Interviewer: The starting design is a 66-residue minibinder: SLRKLMIKSPFEKFQAKYGKEGEAPKKVKAAFDAYNDSPDPNNEELFDAFLDAQKEAHKKKVESYF

Its target is a Type I restriction modification DNA specificity domain-containing protein from Ligilactobacillus: MKKKLKDFVEITQGINSSRIRNEDRGNLYDQRDFEKDLLRTPLPNNILGREQKGDFTLRAGDVIINNMKQQATIVSPESVGKILTMNFLRVEFLNDKLDKRFFIYLFNENRQMKRQKERETQGVSSFVQKIPINNLKQLTIPEVSIEKQQKIGQAYAELLAVRKKYLDLIKYNDQMTLEILEQSTKEE

In silico complex, binder last:
């Protein structure tokens, strides 16, 4: 019997934009926040506790899906307190049989999972890859021991940490180069 | 560790781009060796020192054009 995502999680869409109070509109979780969190997937154990239910105010260690890009992340401390909106889905883990970081790896990188998601994508849009929640729940999860899941999840977190440092290095070098070029145009 | 394995290719690409000779490239190699030979692959101080050496080598390379 193949295990499905619904056997491990509940998935809830973020708050409808029409229900967002005007004073809260400066504190919404957006696509930029998501891109930053993708590279911050936690190294072992300090944020991976069981999450709650209730409002859509984010807590560190919450797992979310970006339903526009079909990528998942673990919410970092820097995004705590922001409000999850309709383009994002909250993933509540119902048991301890699916590791959070292993799930992030599967959803974002695994080729078999990508093929499953491609079959489930609703409609054709160059910028939107939404999948209905019921179809996400039917995604097949490989049977991997929790111990191996944790090893894979740790390796993925290490990959992301190194990736972030090198992306930051490139960005720094670009900024430094542009500063030197600008200085070279002065005092002629 | 996976982290140590992941930096070998970037280090080799650095050497191809900036060379092996001179003060700055040699400092990059020394910092790479210090991190790579460390028993702790999570030593952020040594890893960041390796990145900082690369930043300095890049800066000196760019400055040398002017």
């Amino acid at each position: 019997m193949k295990k499905k995502l619904k056997d491990f999680v509940e998935i809830t869409q973020g708050i409808n934009s029409s229900r967002i109070r005007n004073e809260d509109r400066g504190n919404l979780y957006d696509q930029r926040d998501f891109e930053k969190d993708l590279l911050r997937t936690p190294l072992p154990n300090n944020i991976l506790g069981r999450e709650q239910k209730g409002d859509f105010t984010l807590r560190a260690g919450d797992v979310i899906i970006n339903n526009m890009k079909q990528q998942a992340t673990i919410v970092s401390p820097e995004s705590v307190g922001k409000i999850l909106t309709m383009n994002f889905l909250r993933v509540e883990f119902l048991n301890d049989k699916l590791d959070k970081r292993f799930f992030i790896y599967l959803f974002n990188e695994n080729r078999q999972m990508k093929r499953q998601k491609e079959r489930e994508t609703q409609g054709v849009s160059s910028f939107v890859q939404k999948i209905p929640i019921n179809n996400l729940k039917q995604l097949t999860i490989p049977e991997v021991s929790i111990e191996k899941q944790q090893k894979i999840g740790q390796a993925y977190a290490e990959l992301l940490a190194v990736r972030k440092k090198y992306l930051d290095l490139i960005k720094y070098n670009d900024q430094m180069t542009l500063e030197i070029l600008e200085q070279s145009t002065k005092e002629e | 560790s996976l982290r140590k394995l992941m930096i070998k290719s970037p280090f080799e690409k650095f050497q191809a781009k900036y060379g092996k000779e001179g003060e700055a490239p040699k400092k990059v190699k020394a910092a790479f060796d210090a991190y790579n030979d460390s028993p702790d692959p999570n030593n952020e101080e040594l890893f960041d020192a390796f990145l900082d050496a690369q930043k300095e080598a890049h800066k000196k390379k760019v400055e040398s054009y002017f």

How does the binder sit?

Designer: Along a helical stretch of the target, from Ala155 to Ser184; every three-digit residue number here is the target's. The binder's first helix meets Leu159, Val162 and Tyr166. Its third helix runs from Lys165, which forms salt bridges with binder Glu44 and Asp48, toward Ile180. These structures and all binding effects are model predictions, not experimental findings.

Interviewer: In which direction does p.Lys55Tyr push binding?

Designer: Sharply downward, by prediction. Binder Lys55 lies against Leu169 and Tyr172. With tyrosine, the binder cannot be placed reliably, so there are no new contacts to interpret.

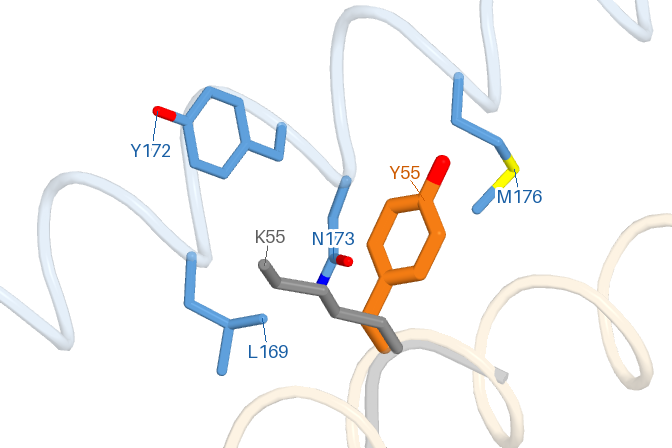
p.Lys55Tyr near Leu169, Tyr172, Asn173 and Met176, with the old side chain gray, the new one orange and target residues blue. Only one of the repeated predictions is pictured each time, with dashes for its possible hydrogen bonds; the text follows the consensus of the predictions, so the two can differ.

Interviewer: Does p.Met6Phe help or hurt?

Designer: It helps predicted binding and becomes the running best. Phenylalanine keeps methionine's contacts with Leu159 and Val162 and adds Glu158, so the ring may cover this largely nonpolar patch better. Binder Ser1 gains a hydrogen bond to Glu158 and binder Glu63 reaches Ile180, while binder Leu2 leaves Ala155 and Arg3 eases off Val162.

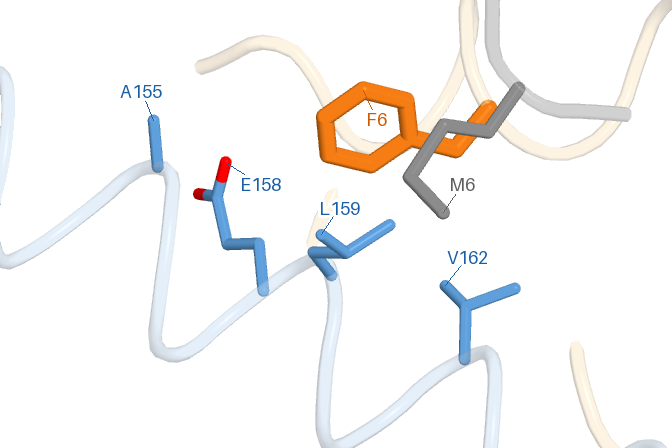
p.Met6Phe with target Ala155, Glu158, Leu159 and Val162.

Interviewer: Is the p.His58Gln variant worse at binding than the running best?

Designer: Yes, it is predicted to be worse. Histidine touches Asn173 and Met176 and hydrogen-bonds to Thr177. Glutamine keeps the first two contacts but bonds to Asn173 instead, apparently a poor exchange.

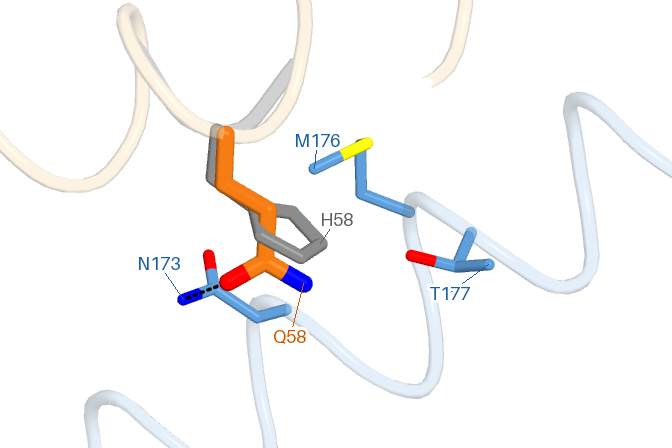
p.His58Gln with target Asn173, Met176 and Thr177.

Interviewer: With binder Phe6 in place, does p.Lys55Tyr make a weaker binder?

Designer: Yes, far weaker in the model. Tyrosine retains lysine's Leu169 and Tyr172 contacts and adds Asn173 and Met176. Other contacts appear elsewhere, though binder Glu63 leaves Ile180. The broader contact doesn't explain the drop; lysine's charge or flexibility may matter.

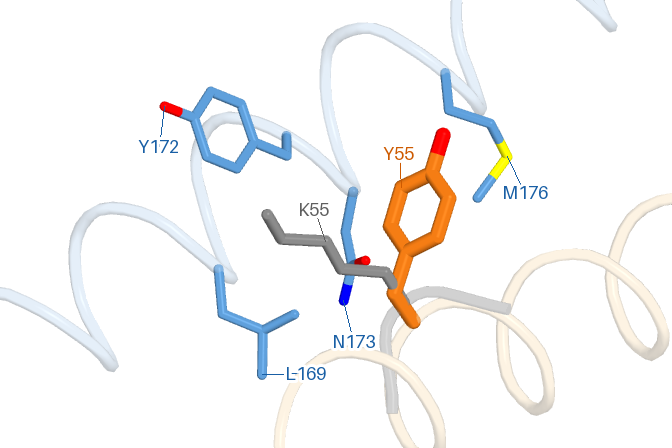
p.Lys55Tyr with target Leu169, Tyr172, Asn173 and Met176.

Interviewer: Tell me whether p.His58Tyr leaves binding better or worse than the running best.

Designer: Worse, as computed. Tyrosine still touches Asn173 and bonds to Thr177, but loses Met176. Binder Phe6 also loses Val162, and binder Gln54 loses Leu169. A bond to Thr177 seems insufficient by itself, and histidine's smaller ring may fit better.

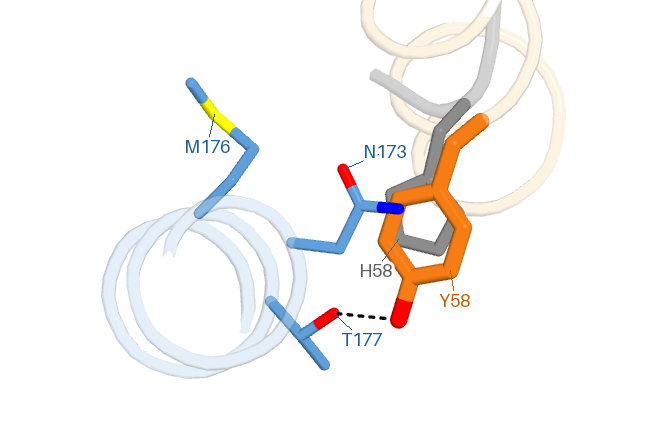
p.His58Tyr with target Asn173, Met176 and Thr177.

Interviewer: Which way does p.Ser1Asn push binding?

Designer: Downward, in the prediction. Serine, at the binder's tip, hydrogen-bonds to Glu158, whereas asparagine finds no lasting partner. The bond from binder Leu2's backbone to Glu158 also goes, as does the Glu63 contact with Ile180, although Leu2 regains Ala155.

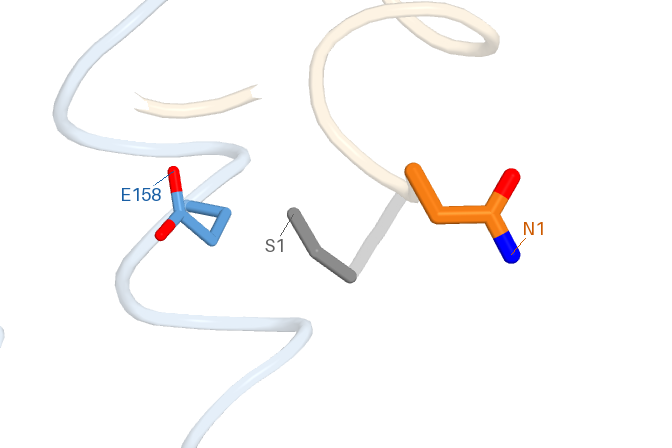
p.Ser1Asn with target Glu158.

Interviewer: Does p.Ser1Gln help or hurt?

Designer: It hurts modelled binding. Glutamine also loses the Glu158 bond without finding another, and binder Leu2's return to Ala155 doesn't compensate. A short hydroxyl side chain probably meets that carboxylate more easily than either amide.

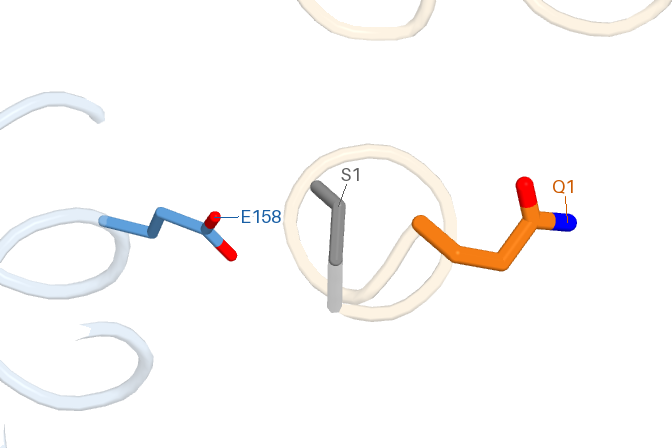
p.Ser1Gln with target Glu158.

Interviewer: Is the p.Glu44Arg variant worse at binding than the running best?

Designer: Yes, far worse by prediction. Glutamate pairs with the positive Lys165, which arginine could repel. That is only an inference from charge, since this variant yields no trustworthy bound structure.

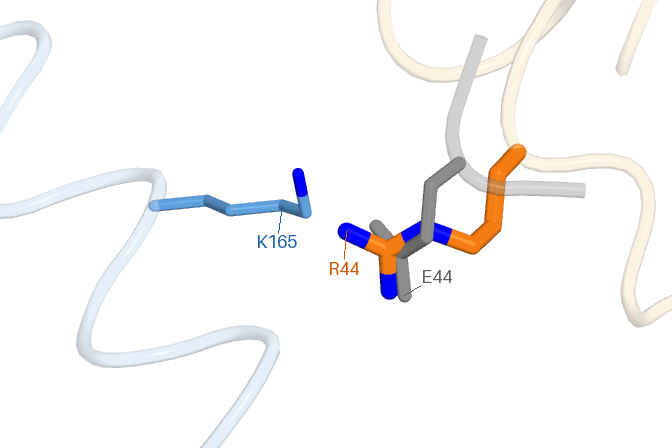
p.Glu44Arg with target Lys165.

Interviewer: Would p.Glu44Tyr make this a weaker binder?

Designer: Yes, it is expected to be much weaker. Tyrosine gives up the Lys165 salt bridge and rests against the target's Leu43. Binder Phe6 loses Val162, and binder Phe66 loses Ser184. With neutral and positive replacements both faring badly, the negative charge looks valuable.

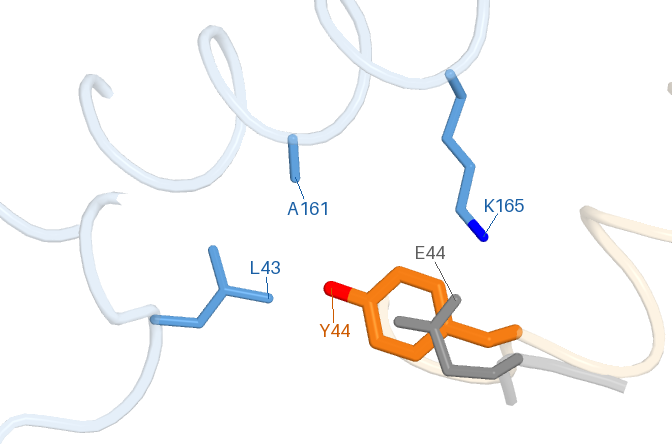
p.Glu44Tyr with target Leu43, Ala161 and Lys165.

Interviewer: Tell me whether p.Leu2Thr leaves binding better or worse.

Designer: Worse, in the model. Threonine keeps leucine's backbone hydrogen bond to Glu158 and adds one from its side chain, so the contacts don't account for the result. An exposed hydrogen bond often gains little, because water offers the same.

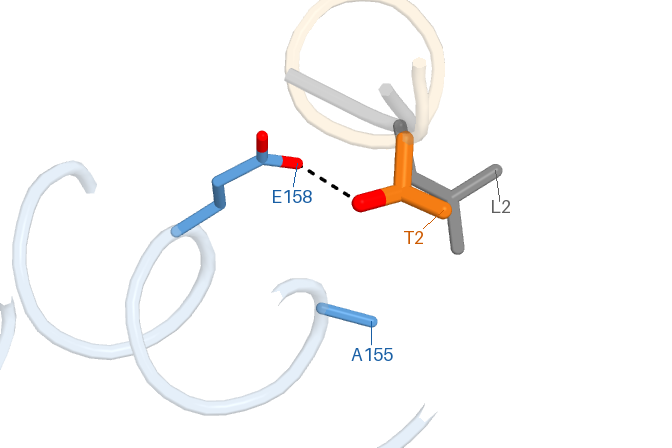
p.Leu2Thr with target Ala155 and Glu158.

Interviewer: In which direction does p.Lys55Phe move binding?

Designer: Downward, as computed. Like tyrosine, phenylalanine keeps Leu169 and Tyr172 and adds Asn173 and Met176, while binder Phe6 slips off Val162. This ring has no hydroxyl, which suggests that trading a flexible, charged chain for an aromatic one is itself costly here.

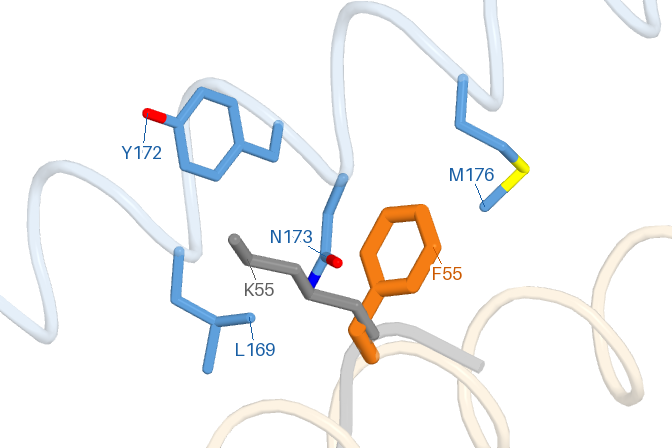
p.Lys55Phe with target Leu169, Tyr172, Asn173 and Met176.

Interviewer: Does p.Arg3Tyr help or hurt?

Designer: It is predicted to hurt. Arginine only grazes Glu158 and Val162, whereas tyrosine settles against both. Closer packing doesn't explain a loss, but a positive charge near the acidic Glu158 might be worth more than the ring.

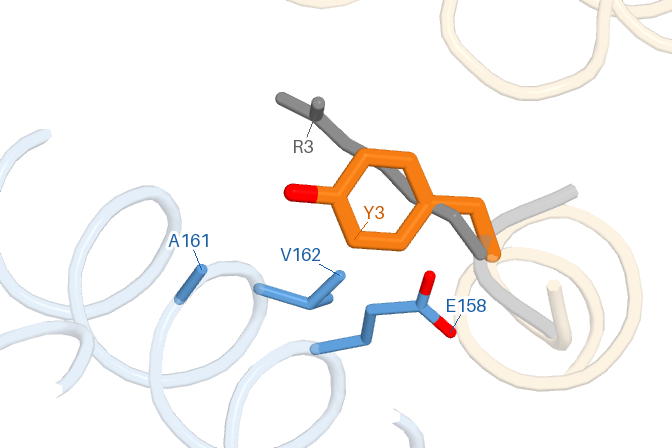
p.Arg3Tyr with target Glu158, Ala161 and Val162.

Interviewer: Is the p.Phe47Trp variant worse at binding than the running best?

Designer: Yes, the prediction is worse. Phenylalanine lies against Lys165, and tryptophan spreads onto Val162 and Tyr166 as well. Farther along, binder Glu63 loses Ile180, so the bulkier ring may shift how the third helix sits.

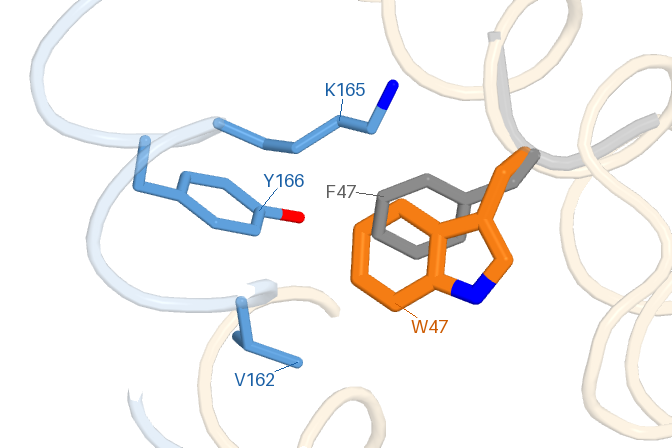
p.Phe47Trp with target Val162, Lys165 and Tyr166.

Interviewer: Can you tell me if p.Pro10Ile weakens the binder?

Designer: Yes, modelled binding weakens. Isoleucine touches Tyr166 as proline does, and binder Phe47 gains that contact too. But binder Phe6, Gln54 and Glu63 lose Val162, Leu169 and Ile180 respectively, perhaps because the branched side chain unsettles the fit.

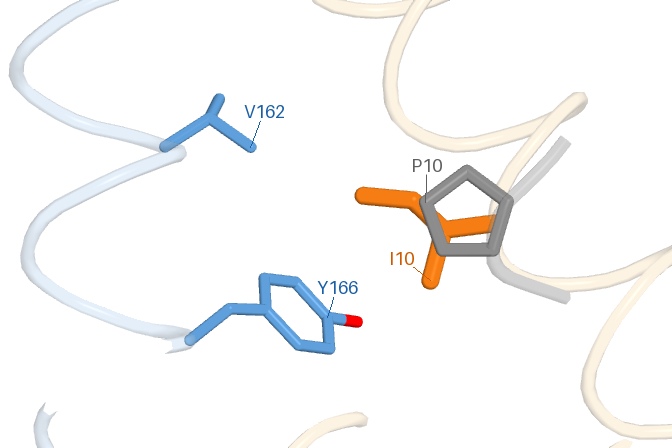
p.Pro10Ile with target Val162 and Tyr166.

Interviewer: Tell me whether p.Pro10Lys leaves binding better or worse.

Designer: Far better by prediction, and it joins p.Met6Phe in the running best. Lysine keeps Tyr166 and reaches Val162, which binder Phe6 releases. Binder Arg3 now rests on Glu158 and bonds to it through its backbone, and binder Phe47 gains Tyr166. Given isoleucine's result, removing proline seems insufficient. Lysine's long, flexible hydrocarbon stem may suit this patch, and its charge could contribute.

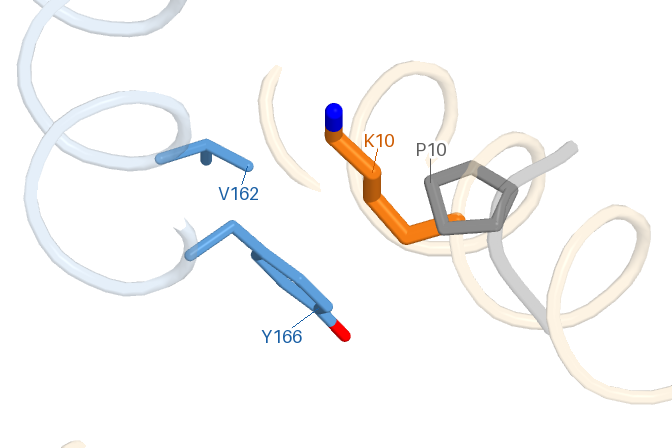
p.Pro10Lys with target Val162 and Tyr166.

Interviewer: In which direction does p.Lys59Arg push binding?

Designer: Nowhere much; predicted binding stays about level, so the running best keeps lysine. Both side chains lie against Met176, and both are long and positive, which probably makes them interchangeable here.

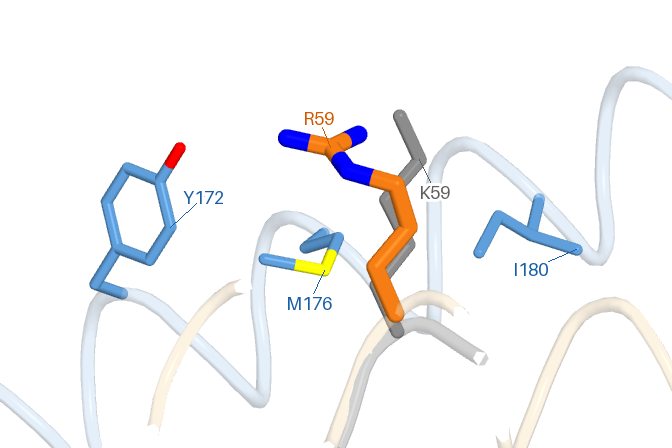
p.Lys59Arg with target Tyr172, Met176 and Ile180.

Interviewer: Does p.Phe50Ala help or hurt?

Designer: It hurts computed binding badly. Phenylalanine only brushes Tyr166, and alanine has no stable target contact. Binder Lys10 loses Val162 and binder Gln54 stops packing against Tyr166, although binder Glu44 recovers a Lys165 salt bridge that the running best lacks. The ring may brace neighbors that do touch the target.

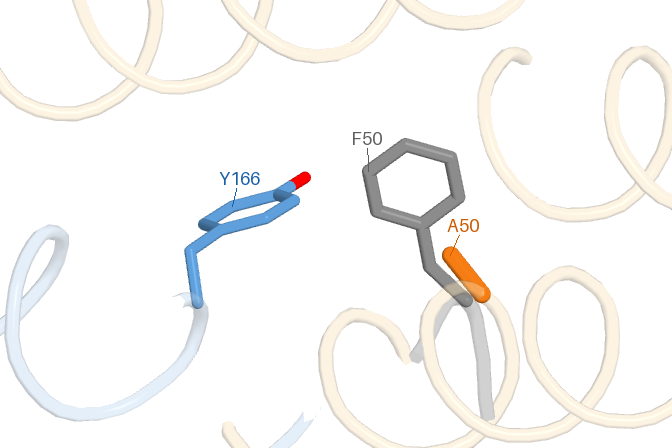
p.Phe50Ala with target Tyr166.

Interviewer: Is the p.Arg3Asn variant worse at binding than the running best?

Designer: Yes, much worse in the model. Arginine's packing and backbone bond with Glu158 give way to a faint touch on Val162. Binder Ser1, Leu2 and Phe6 lose Glu158 too, suggesting that arginine helps position the binder's whole tip.

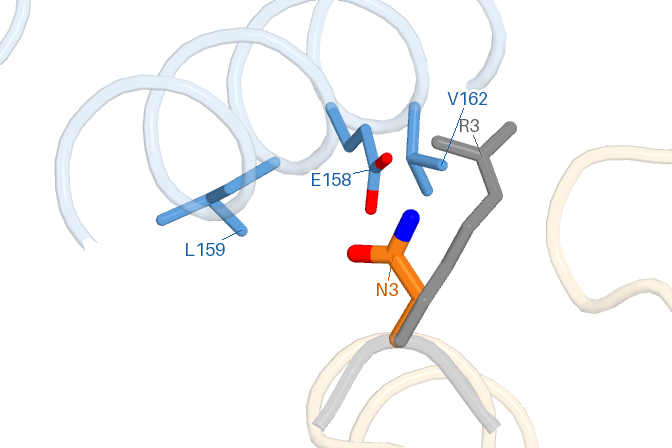
p.Arg3Asn with target Glu158, Leu159 and Val162, the old binder overlaid on the new pose.

Interviewer: Which design is best overall?

Designer: The p.Met6Phe+p.Pro10Lys variant, predicted to bind far better than the start, with a confidently modelled interface: SLRKLFIKSKFEKFQAKYGKEGEAPKKVKAAFDAYNDSPDPNNEELFDAFLDAQKEAHKKKVESYF

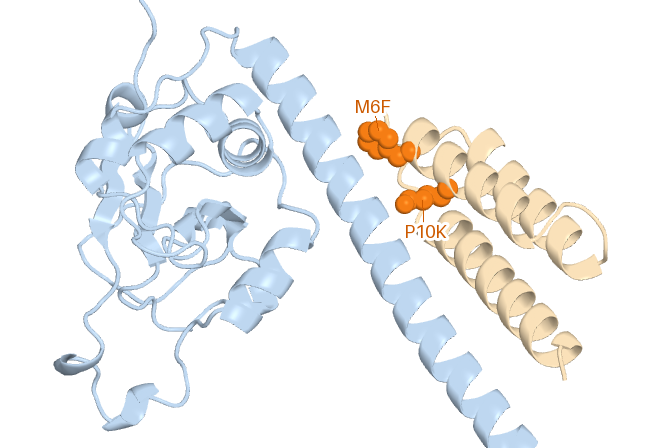
The final complex, target pale blue and binder pale orange, with the p.Met6Phe+p.Pro10Lys side chains as orange spheres.

Interviewer: What does this target want from a binder?

Designer: The predictions favor phenylalanine at binder position 6, over Glu158 and Leu159, and lysine at 10, across Val162 and Tyr166. Around Glu158, they favor the binder's Ser1, Leu2 and Arg3, which supply a small hydroxyl, backbone hydrogen bonds and a positive charge.

On the binder's third helix, they favor an acid at 44 near Lys165, phenylalanines at 47 and 50, flexible lysine at 55, and histidine at 58 bonding to Thr177. Position 59 accepts lysine or arginine. Binder Asp48, Leu51, Gln54, Val62, Glu63 and Phe66 also carry the modelled interface, as does Ile7, though no variant tests them.

They argue against aromatic rings at 3 or 55, larger rings at 47 or 58, amides at 1, 3 or 58, isoleucine at 10, and removing the acid at 44 or the ring at 50. On this surface, touching more target residues is no guarantee of better predicted binding.